Antibody Fv variants against a bacterial DUF3850 domain-containing protein

Target sequence: MARHELKILPQYFDAQLSGAKPFEVRCFDRDYQVGDEILLREIHPPYNVARPGAYTGRTILLIITYLLSGHDFEGIATGYVVLGTKFIAEAVSPNETKN

Starting Fv: VH: EVQLQESGPSLVKPSQTLSLTCSVTGDSVTSREWSWIRKFPGNKLEYMGYILYDGHTFYHPSLKSRISITRDTSKNQYYLQLNSVTTEDTATYYCARGNLDYWGQGTSVTVSS VL: DIVLTQSPATLSVTPGDSVSLSCRASQSSDKKVHWYQQKSHESPRLLIKYTSKLHSGIPSRFSGSGSGTDFTLSINSVETEDFGMYFCQQWKGPAATFGGGTKLEIK

The predicted pose of the binder on its target:
């Protein structure tokens, strides 16, 4: 079991948090496995003038429940993987929100 | 039609860096994943790694400390560098696309003093 | 790690025979197996993708089947151009694993 730290933009963070997006589509640049954890760390968009790409302090912890990649399903582009996810927890860093 | 062709030296001395080029026609190196595979004497195939359309890479763990895969999108080429080679790196090297649906012709590389 | 075991290592047949080549994965999964042919002095050629889908341009005498740990490449009525090496392949995450191959040779 491993924990993968991934960045996410606010609109997709909110979709994960609401349950509307119980999956992640990512580059298959590491060995994701069922049962691994994903720590999603929200970032400000790159075009944000004041804090481009900085962490907002919000995080979501997920568990990977299923993998589907282009290696095993022709309808998915090669080099990509769809990770089915289950929500575990949300957190907000108090220190990041004060500034 | 998609075509891939490997090029590079056929002989490399131990401890040197093996550098190979894959030239792609009929597709873009920015459109898919692009792989390097090698075949050892005795017909054993080993997957080495790939580069994705956006430049992310994956390297087989057994090679991770020695391998680099890069690309030049203006030339539509991608490259293999394998550092600190030994005689055990003697193989035929192939470039390949995606789920390995198109392969280059292969280039034989011997590592010898 | 996944190990793909191909059997038999060598299969001697007469043209016109129908044959089956076995690929066994060390771990059961819902993953697919892909099959390649490599003739002498040529590069590998994709035959079957995703266990059972015939790749474009491959003759219909080739077919694939299987699931879990057991996968089969079948050749109905072997032709003289079919002799050579056959490899199975499965993806373990982002990495490909190849079987050791089956040599199909003329009897």
């Amino acid at each position: 079991m491993a924990r993968h730290e991934l960045k996410i933009l606010p609109q997709y963070f909110d979709a994960q948090l609401s349950g509307a997006k119980p999956f992640e589509v990512r580059c298959f640049d590491r060995d994701y496995q069922v049962g691994d954890e994903i720590l999603l760390r929200e970032i400000h968009p790159p075009y944000n003038v004041a804090r481009p790409g900085a962490y907002t302090g919000r995080t979501i912890l997920l568990i990977i429940t299923y993998l589907l990649s282009g290696h095993d399903f022709e309808g998915i582009a090669t080099g990509y993987v769809v990770l089915g996810t289950k929500f575990i927890a949300e957190a907000v860093s108090p220190n990041e929100t004060k500034n | 039609e998609v075509q891939l062709q490997e090029s590079g030296p056929s002989l490399v001395k131990p401890s040197q860096t093996l550098s190979l080029t894959c030239s792609v026609t009929g597709d873009s190196v920015t459109s898919r994943e692009w792989s390097w595979i090698r075949k050892f004497p005795g017909n054993k195939l080993e997957y080495m790694g790939y580069i994705l359309y956006d430049g992310h890479t994956f390297y087989h763990p057994s090679l991770k400390s020695r391998i680099s895969i890069t690309r030049d999108t203006s030339k539509n080429q991608y490259y293999l560098q394998l550092n600190s080679v030994t005689t055990e790196d003697t193989a035929t090297y192939y470039c390949a696309r995606g789920n390995l649906d198109y392969w280059g012709q292969g280039t034989s590389v011997t590592v010898s003093s | 790690d996944i190990v793909l075991t191909q059997s038999p290592a060598t299969l001697s047949v007469t043209p016109g025979d129908s044959v089956s080549l076995s690929c066994r994965a060390s771990q059961s999964s819902d993953k697919k197996v892909h099959w390649y042919q490599q003739k002498s002095h040529e590069s590998p050629r994709l035959l079957i993708k995703y266990t059972s889908k015939l790749h474009s341009g491959i003759p219909s005498r080739f077919s694939g089947s299987g699931s879990g740990t057991d996968f089969t490449l079948s050749i109905n009525s072997v032709e003289t151009e079919d002799f050579g090496m056959y490899f199975c392949q499965q993806w373990k995450g982002p990495a490909a694993t190849f079987g050791g191959g089956t040599k199909l040779e003329i009897k």

The site comprised two loop stretches of the target, Phe28 to Asp31 and Gly70 to Glu74, along with loop residues Thr78 and Gly79 and strand residues Cys27 and Tyr80. The starting heavy chain (HC) met mainly Cys27 to Asp29 and Thr78 to Tyr80, the light chain (LC) lay along Gly70 to Glu74, and both reached His71.

Residues marked HC or LC belong to the binder, and all others to the target; numbering is sequential along each chain. Every structure and outcome here reflects a prediction model's view of the interface, and none was measured in a lab. Each variant was built on and compared with the template, the best design up to that point.

1. With HC His56→Asn and LC Asp30→Thr, the binder's predicted hold on the target was essentially unchanged. In CDR-H2, HC His56 had rested against Asp29, and the asparagine amide hydrogen-bonded to it instead. In CDR-L1, LC Asp30 had hydrogen-bonded to Tyr66, whereas threonine found no lasting partner. These effects may have cancelled, and the template stayed.

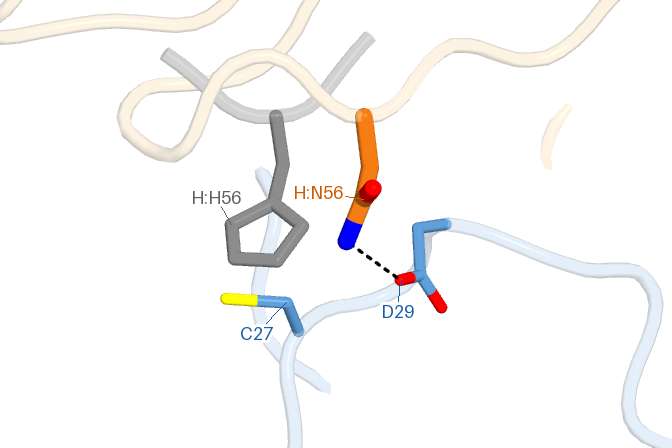
HC His56→Asn near target Cys27 and Asp29, with the old side chain gray, the new one orange and target residues blue. Each close-up shows one of several predicted models, with close polar atoms joined by dashes; a bond that most other predictions lack is treated as absent in the text.

2. Under LC Lys49→Tyr and LC Lys92→Ser, the modelled interaction was largely unaffected. The framework tyrosine gave up a salt bridge to Glu74, although LC Tyr50 gained a hydrogen bond to that residue's backbone. In CDR-L3, the lysine had only grazed Asp31 and Gln33, and serine made no stable contact. The salt bridge looked dispensable here, but neither replacement was kept.

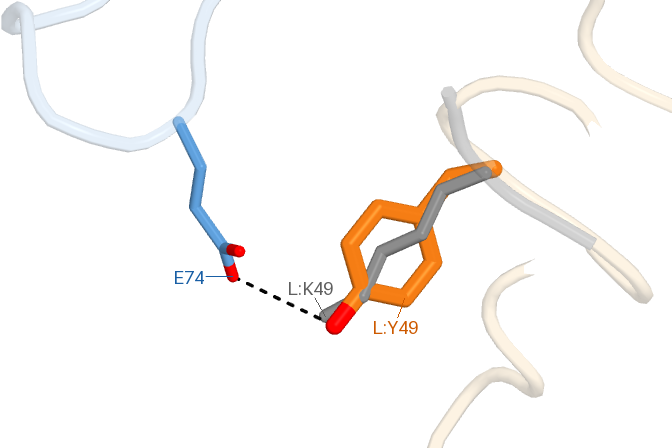
LC Lys49→Tyr beside target Glu74.

3. Computed for HC His56→Asn alone: about the same binding. Packing against Asp29 again gave way to a hydrogen bond. An amide is a natural partner for a carboxylate, but this exchange did not displace the template.

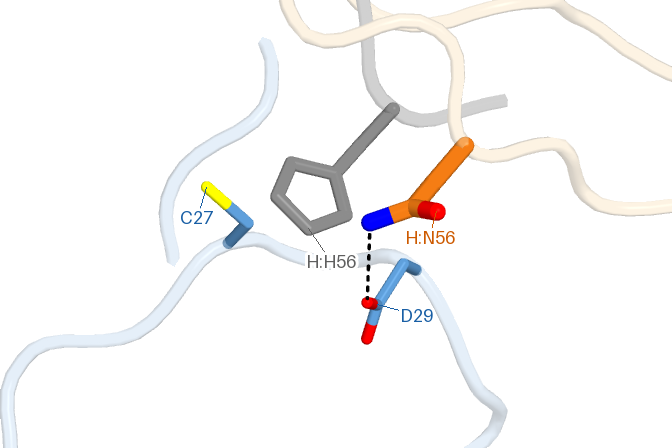
HC His56→Asn with target Cys27 and Asp29.

4. Applied to the template, HC Thr57→Tyr was predicted to be roughly binding-neutral. Both residues only brushed Asp29 from this CDR-H2 position, so the large ring added little, though neighbouring HC His56 now leaned on Cys27. Threonine was retained.

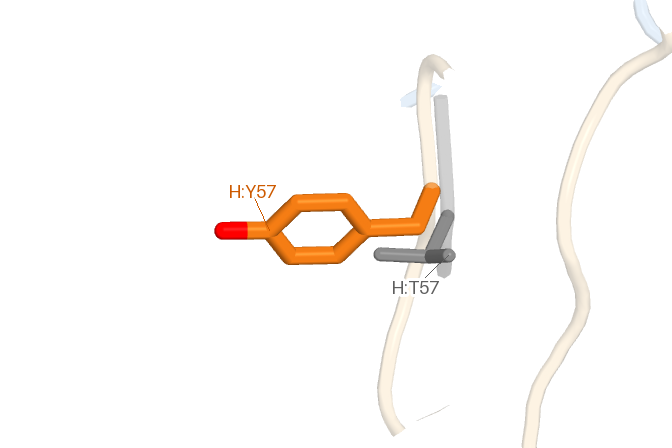
HC Thr57→Tyr, with no target residue close enough to draw.

5. Introduced into the template, HC Tyr53→Pro produced a gain in predicted binding. This CDR-H2 tyrosine had both packed against Tyr80 and hydrogen-bonded to it; proline kept only the packing. HC Glu33 and HC Tyr50 closed in on His71, and HC Glu33 gained a hydrogen bond to Thr78, while LC Lys32 lost its hold on Asp72 and LC His34 its bond to the His71 backbone. Proline restricts the backbone and may have seated the heavy-chain loop better. This variant became the template.

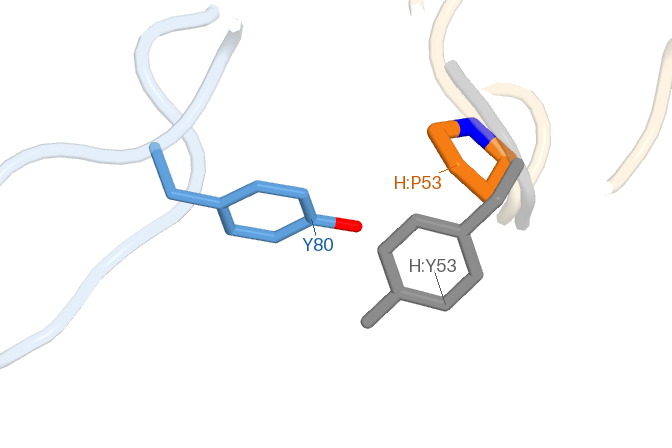
HC Tyr53→Pro next to target Tyr80.

6. HC Leu52→Gly with LC Gly93→Tyr appeared detrimental to predicted binding. The CDR-H2 leucine had covered Cys27 and Gly79, which glycine could not do. In CDR-L3, tyrosine turned a glancing contact into packing on Phe28 and a hydrogen bond to its backbone. The binder shifted on the target, however, and HC Tyr50 lost its own bond to that backbone. Either the missing leucine or the added bulk could have been responsible, and both were dropped.

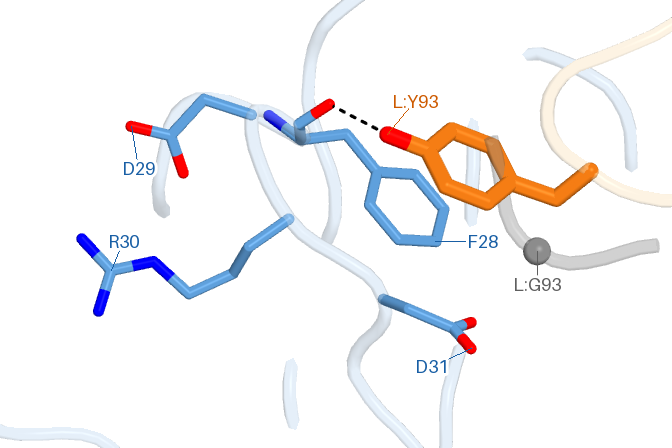
LC Gly93→Tyr among target Phe28, Asp29, Arg30 and Asp31.

7. With HC His56→Asn and LC Asp30→Thr, now alongside HC Pro53, the predicted hold tightened. The asparagine both hydrogen-bonded to Asp29 and packed against it, and HC Leu52 and HC Asp54 gained packing on Asp29 and Cys27, respectively. LC Thr30 again had no steady partner, but the aspartate it replaced barely reached Tyr66 in this template. The pair may therefore have had less to lose than in variant 1. Both replacements were carried forward.

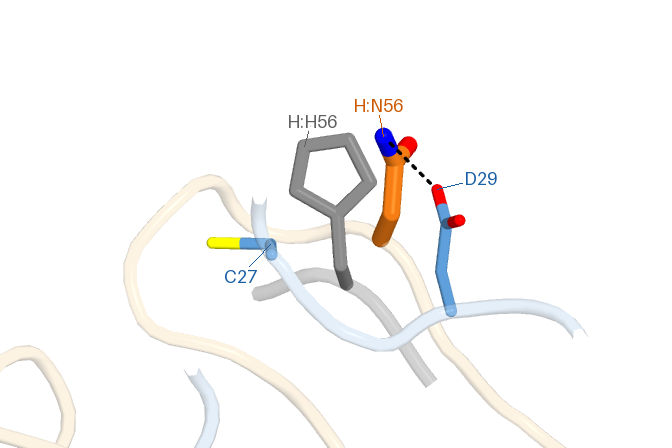
HC His56→Asn alongside target Cys27 and Asp29.

8. Under HC Thr57→Tyr on the updated template, the computed interaction was much the same. Like threonine, the tyrosine hardly reached Asp29, consistent with a position at the rim of the interface. It was not adopted.

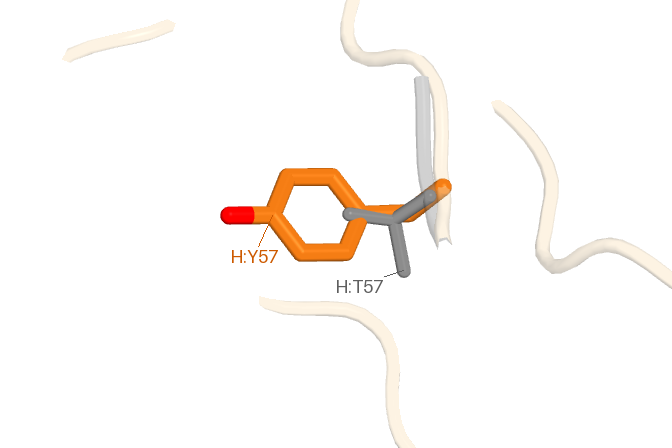
HC Thr57→Tyr, with no target residue within drawing range.

9. Computed for HC Glu33→Met: weaker binding. This CDR-H1 glutamate had hydrogen-bonded to His71 and the Gly79 backbone while packing against both residues and Thr78. Methionine, similar in length but a poor hydrogen-bond acceptor, kept only the Thr78 packing, and HC Tyr50 also came away from His71. The carboxylate probably helped tie these two parts of the site together, and it was retained.

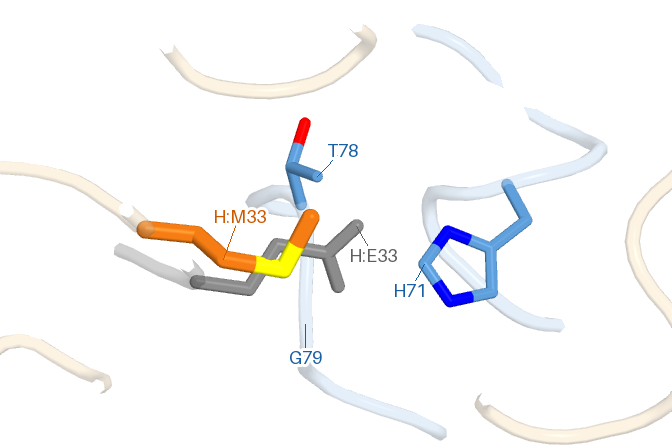
HC Glu33→Met facing target His71, Thr78 and Gly79.

10. Applied together, HC Glu33→Met and HC Asp54→Glu were approximately binding-neutral in the prediction. Methionine again lacked the hydrogen bonds, but packed on His71 as well as Thr78. In CDR-H2, HC Asp54 had touched Cys27 while sitting close to the like charge of Asp29. The longer glutamate kept Cys27, avoided that close approach, and both packed on and hydrogen-bonded to Tyr80. Comparison with variant 9 suggested that it offset the methionine's cost, but the template stood.

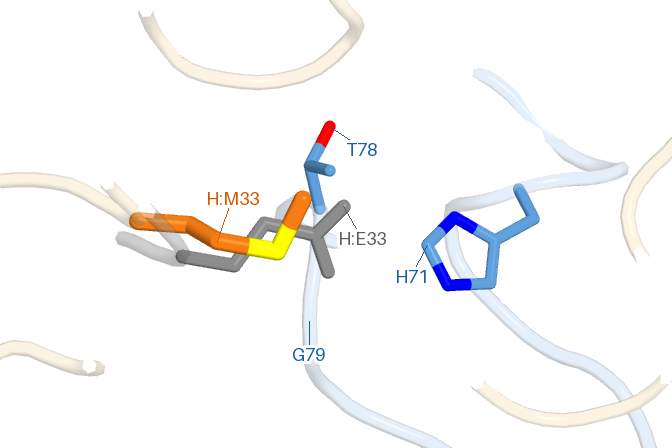
HC Glu33→Met with target His71, Thr78 and Gly79.

11. Introduced into the template, HC Pro53→Glu produced a large loss in predicted binding. Glutamate kept the packing on Tyr80 and added a hydrogen bond, yet HC Glu33, HC Tyr50 and HC Asp54 lost packing on Gly79, His71 and Cys27, respectively. As with the original tyrosine, a bond to Tyr80 from this position seemed worth less than the loop shape proline supported. Extra negative charge beside HC Asp54 may have added to the penalty. Proline stayed.

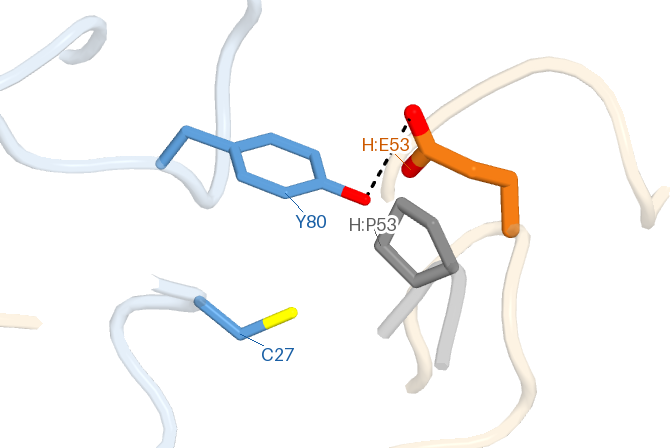
HC Pro53→Glu near target Cys27 and Tyr80.

12. HC Asp54→Glu with HC Thr57→Tyr appeared inconsequential for modelled binding. Glutamate exchanged the Cys27 contact and the closeness to Asp29 for packing and a hydrogen bond at Tyr80, while tyrosine remained marginal. HC Leu52 and HC Asn56 lost their packing on Asp29, perhaps cancelling any benefit. Neither replacement was taken up.

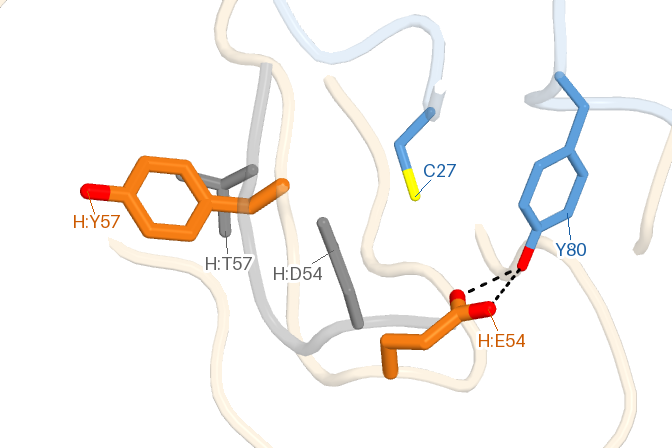
HC Asp54→Glu and HC Thr57→Tyr, shown with target Cys27 and Tyr80.

13. With HC Asp54→Leu and LC Lys31→Asn, the predicted hold changed little. Leucine removed the like-charge pairing with Asp29 but scarcely reached Cys27. In CDR-L1, asparagine gave up the lysine's packing and salt bridge with Asp72; LC Lys32 also let go of Asp72, while LC Thr30 moved against it. Relief of repulsion may have balanced the lost attraction, and the template was kept.

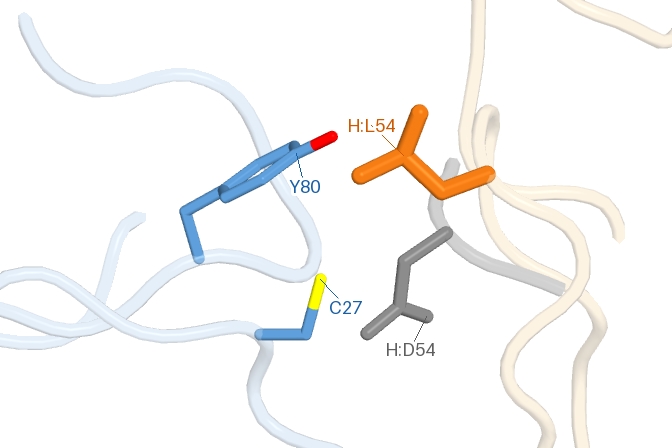
HC Asp54→Leu near target Cys27 and Tyr80.

14. Under HC Asp54→Met and HC Asn99→His, the modelled interaction was disfavoured. Methionine packed on both Cys27 and Tyr80. In CDR-H3, the asparagine had hydrogen-bonded to the Gly70 backbone and packed on His71, whereas the bulkier histidine rested on Thr78 instead. LC Lys32 and LC His34 also lost their bonds to Asp72 and His71. Since other variants had tolerated changes at HC 54, histidine was the likelier cause, though it was not tested alone. Both were discarded.

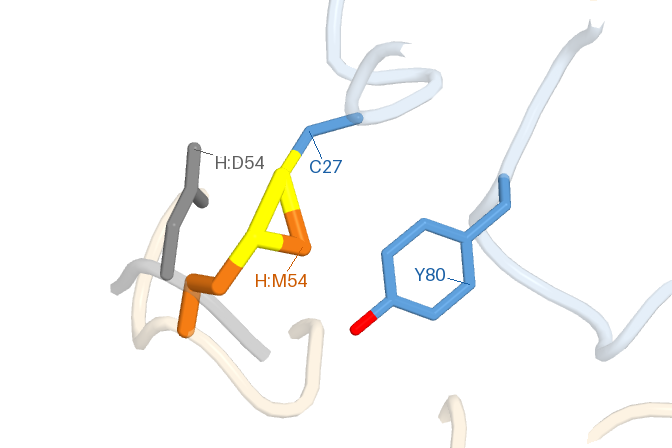
HC Asp54→Met beside target Cys27 and Tyr80.

15. Computed for HC Glu33→Gln with HC Leu52→Ala: weaker binding. Glutamine preserved the bond to the Gly79 backbone but lost the bond to His71 and the glutamate's packing. Leucine had spread across Cys27, Phe28, Asp29 and Gly79, while alanine only skimmed Cys27. Both changes thinned the heavy-chain contact, so their shares could not be separated, and neither was kept.

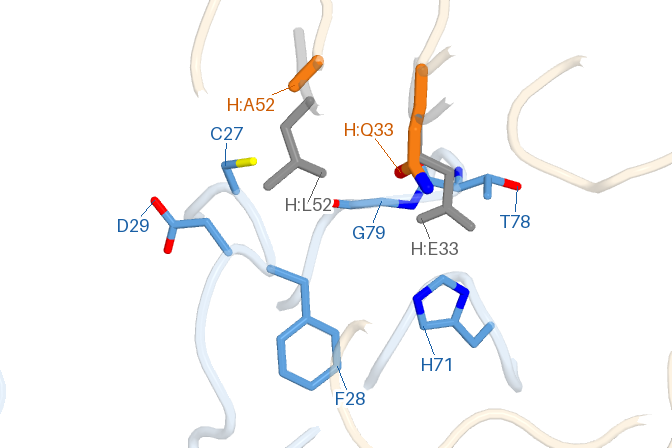
HC Glu33→Gln and HC Leu52→Ala with target Cys27, Phe28, Asp29, His71, Thr78 and Gly79.

16. Applied to the template, HC Thr57→Tyr with LC Lys31→Gly favoured predicted binding. Tyrosine still only brushed Asp29, and glycine surrendered the salt bridge and packing at Asp72. The gain in contact lay elsewhere, in a backbone-to-backbone hydrogen bond between HC Glu33 and Thr78. Tyrosine alone had been neutral in variant 8, which pointed to glycine or the combination. Glycine may have relaxed CDR-L1, but the local contacts did not explain the result. Both replacements entered the template.

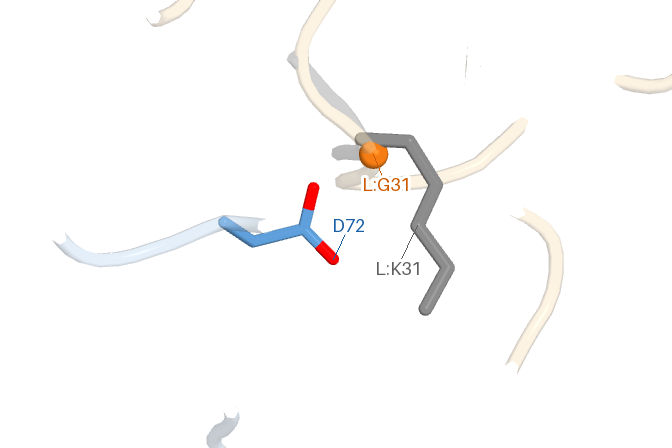
LC Lys31→Gly next to target Asp72.

17. Introduced into the template, HC Arg32→Tyr with LC Gly93→Arg produced a large loss in predicted binding. The CDR-H1 position made only slight contact with Thr78 before and after. Arginine in CDR-L3 reached Phe28, Gln33 and Leu67, but the glycine's backbone hydrogen bond to His71 disappeared, as did the backbone bond between HC Glu33 and Thr78. Together with variant 6, this suggested that bulk at LC 93 disturbed the fit, although neither variant isolated it. The template was retained.

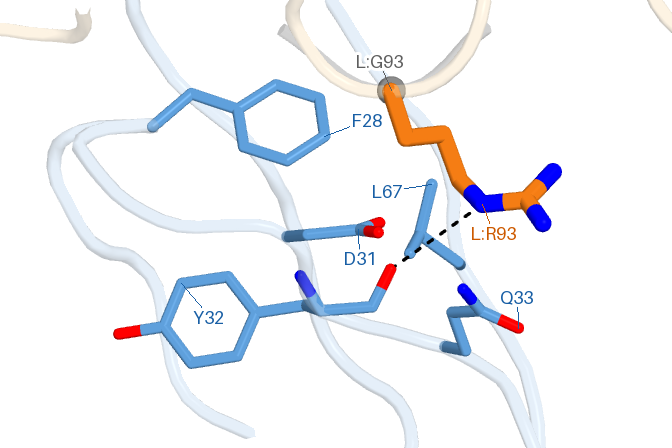
LC Gly93→Arg among target Phe28, Asp31, Tyr32, Gln33 and Leu67.

The best design overall was variant 16, carrying HC Tyr53→Pro, His56→Asn and Thr57→Tyr, and LC Asp30→Thr and Lys31→Gly. Its predicted binding was far better than that of the starting Fv, and its interface was modelled with confidence.

Final Fv: VH: EVQLQESGPSLVKPSQTLSLTCSVTGDSVTSREWSWIRKFPGNKLEYMGYILPDGNYFYHPSLKSRISITRDTSKNQYYLQLNSVTTEDTATYYCARGNLDYWGQGTSVTVSS VL: DIVLTQSPATLSVTPGDSVSLSCRASQSSTGKVHWYQQKSHESPRLLIKYTSKLHSGIPSRFSGSGSGTDFTLSINSVETEDFGMYFCQQWKGPAATFGGGTKLEIK

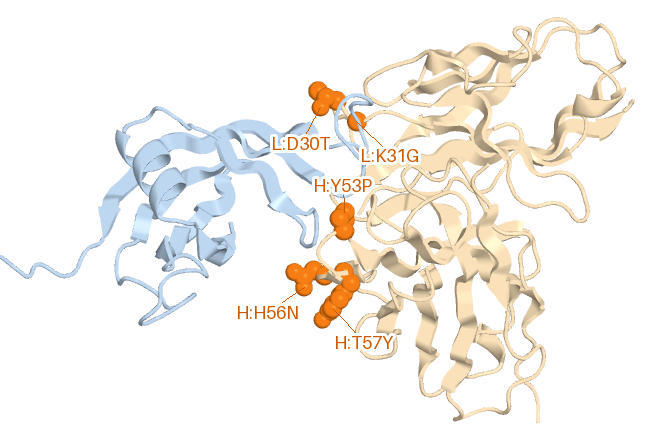
The final complex, with the target pale blue, the binder pale orange and side chains that differ from the start as orange spheres.

The predictions favoured a binder that enclosed His71 from both chains. HC Glu33 supplied a carboxylate linking His71 to the Gly79 backbone, and HC Asn99 a small amide for the Gly70 backbone. HC Tyr50, LC Tyr50 and LC Trp91 provided aromatic packing, while LC His34 and LC Gly93 added hydrogen bonds. Around Cys27 to Asp29 and Tyr80, the preferred arrangement was a substantial hydrophobic side chain at HC 52, proline at HC 53 and an amide at HC 56, the last adopted only together with LC Thr30.

The edges appeared more forgiving, including HC 54 and HC 57. LC Lys49 and LC Lys53 paired with Glu74, and LC Lys32 held Asp72, but the salt bridges from LC 49 and LC 31 could each be given up in some combination. The predictions argued against glutamate at HC 53 and against removing the HC 33 carboxylate without compensation. On evidence from paired replacements only, they also disfavoured shrinking HC Leu52, placing histidine at HC 99 and putting a large side chain at LC 93.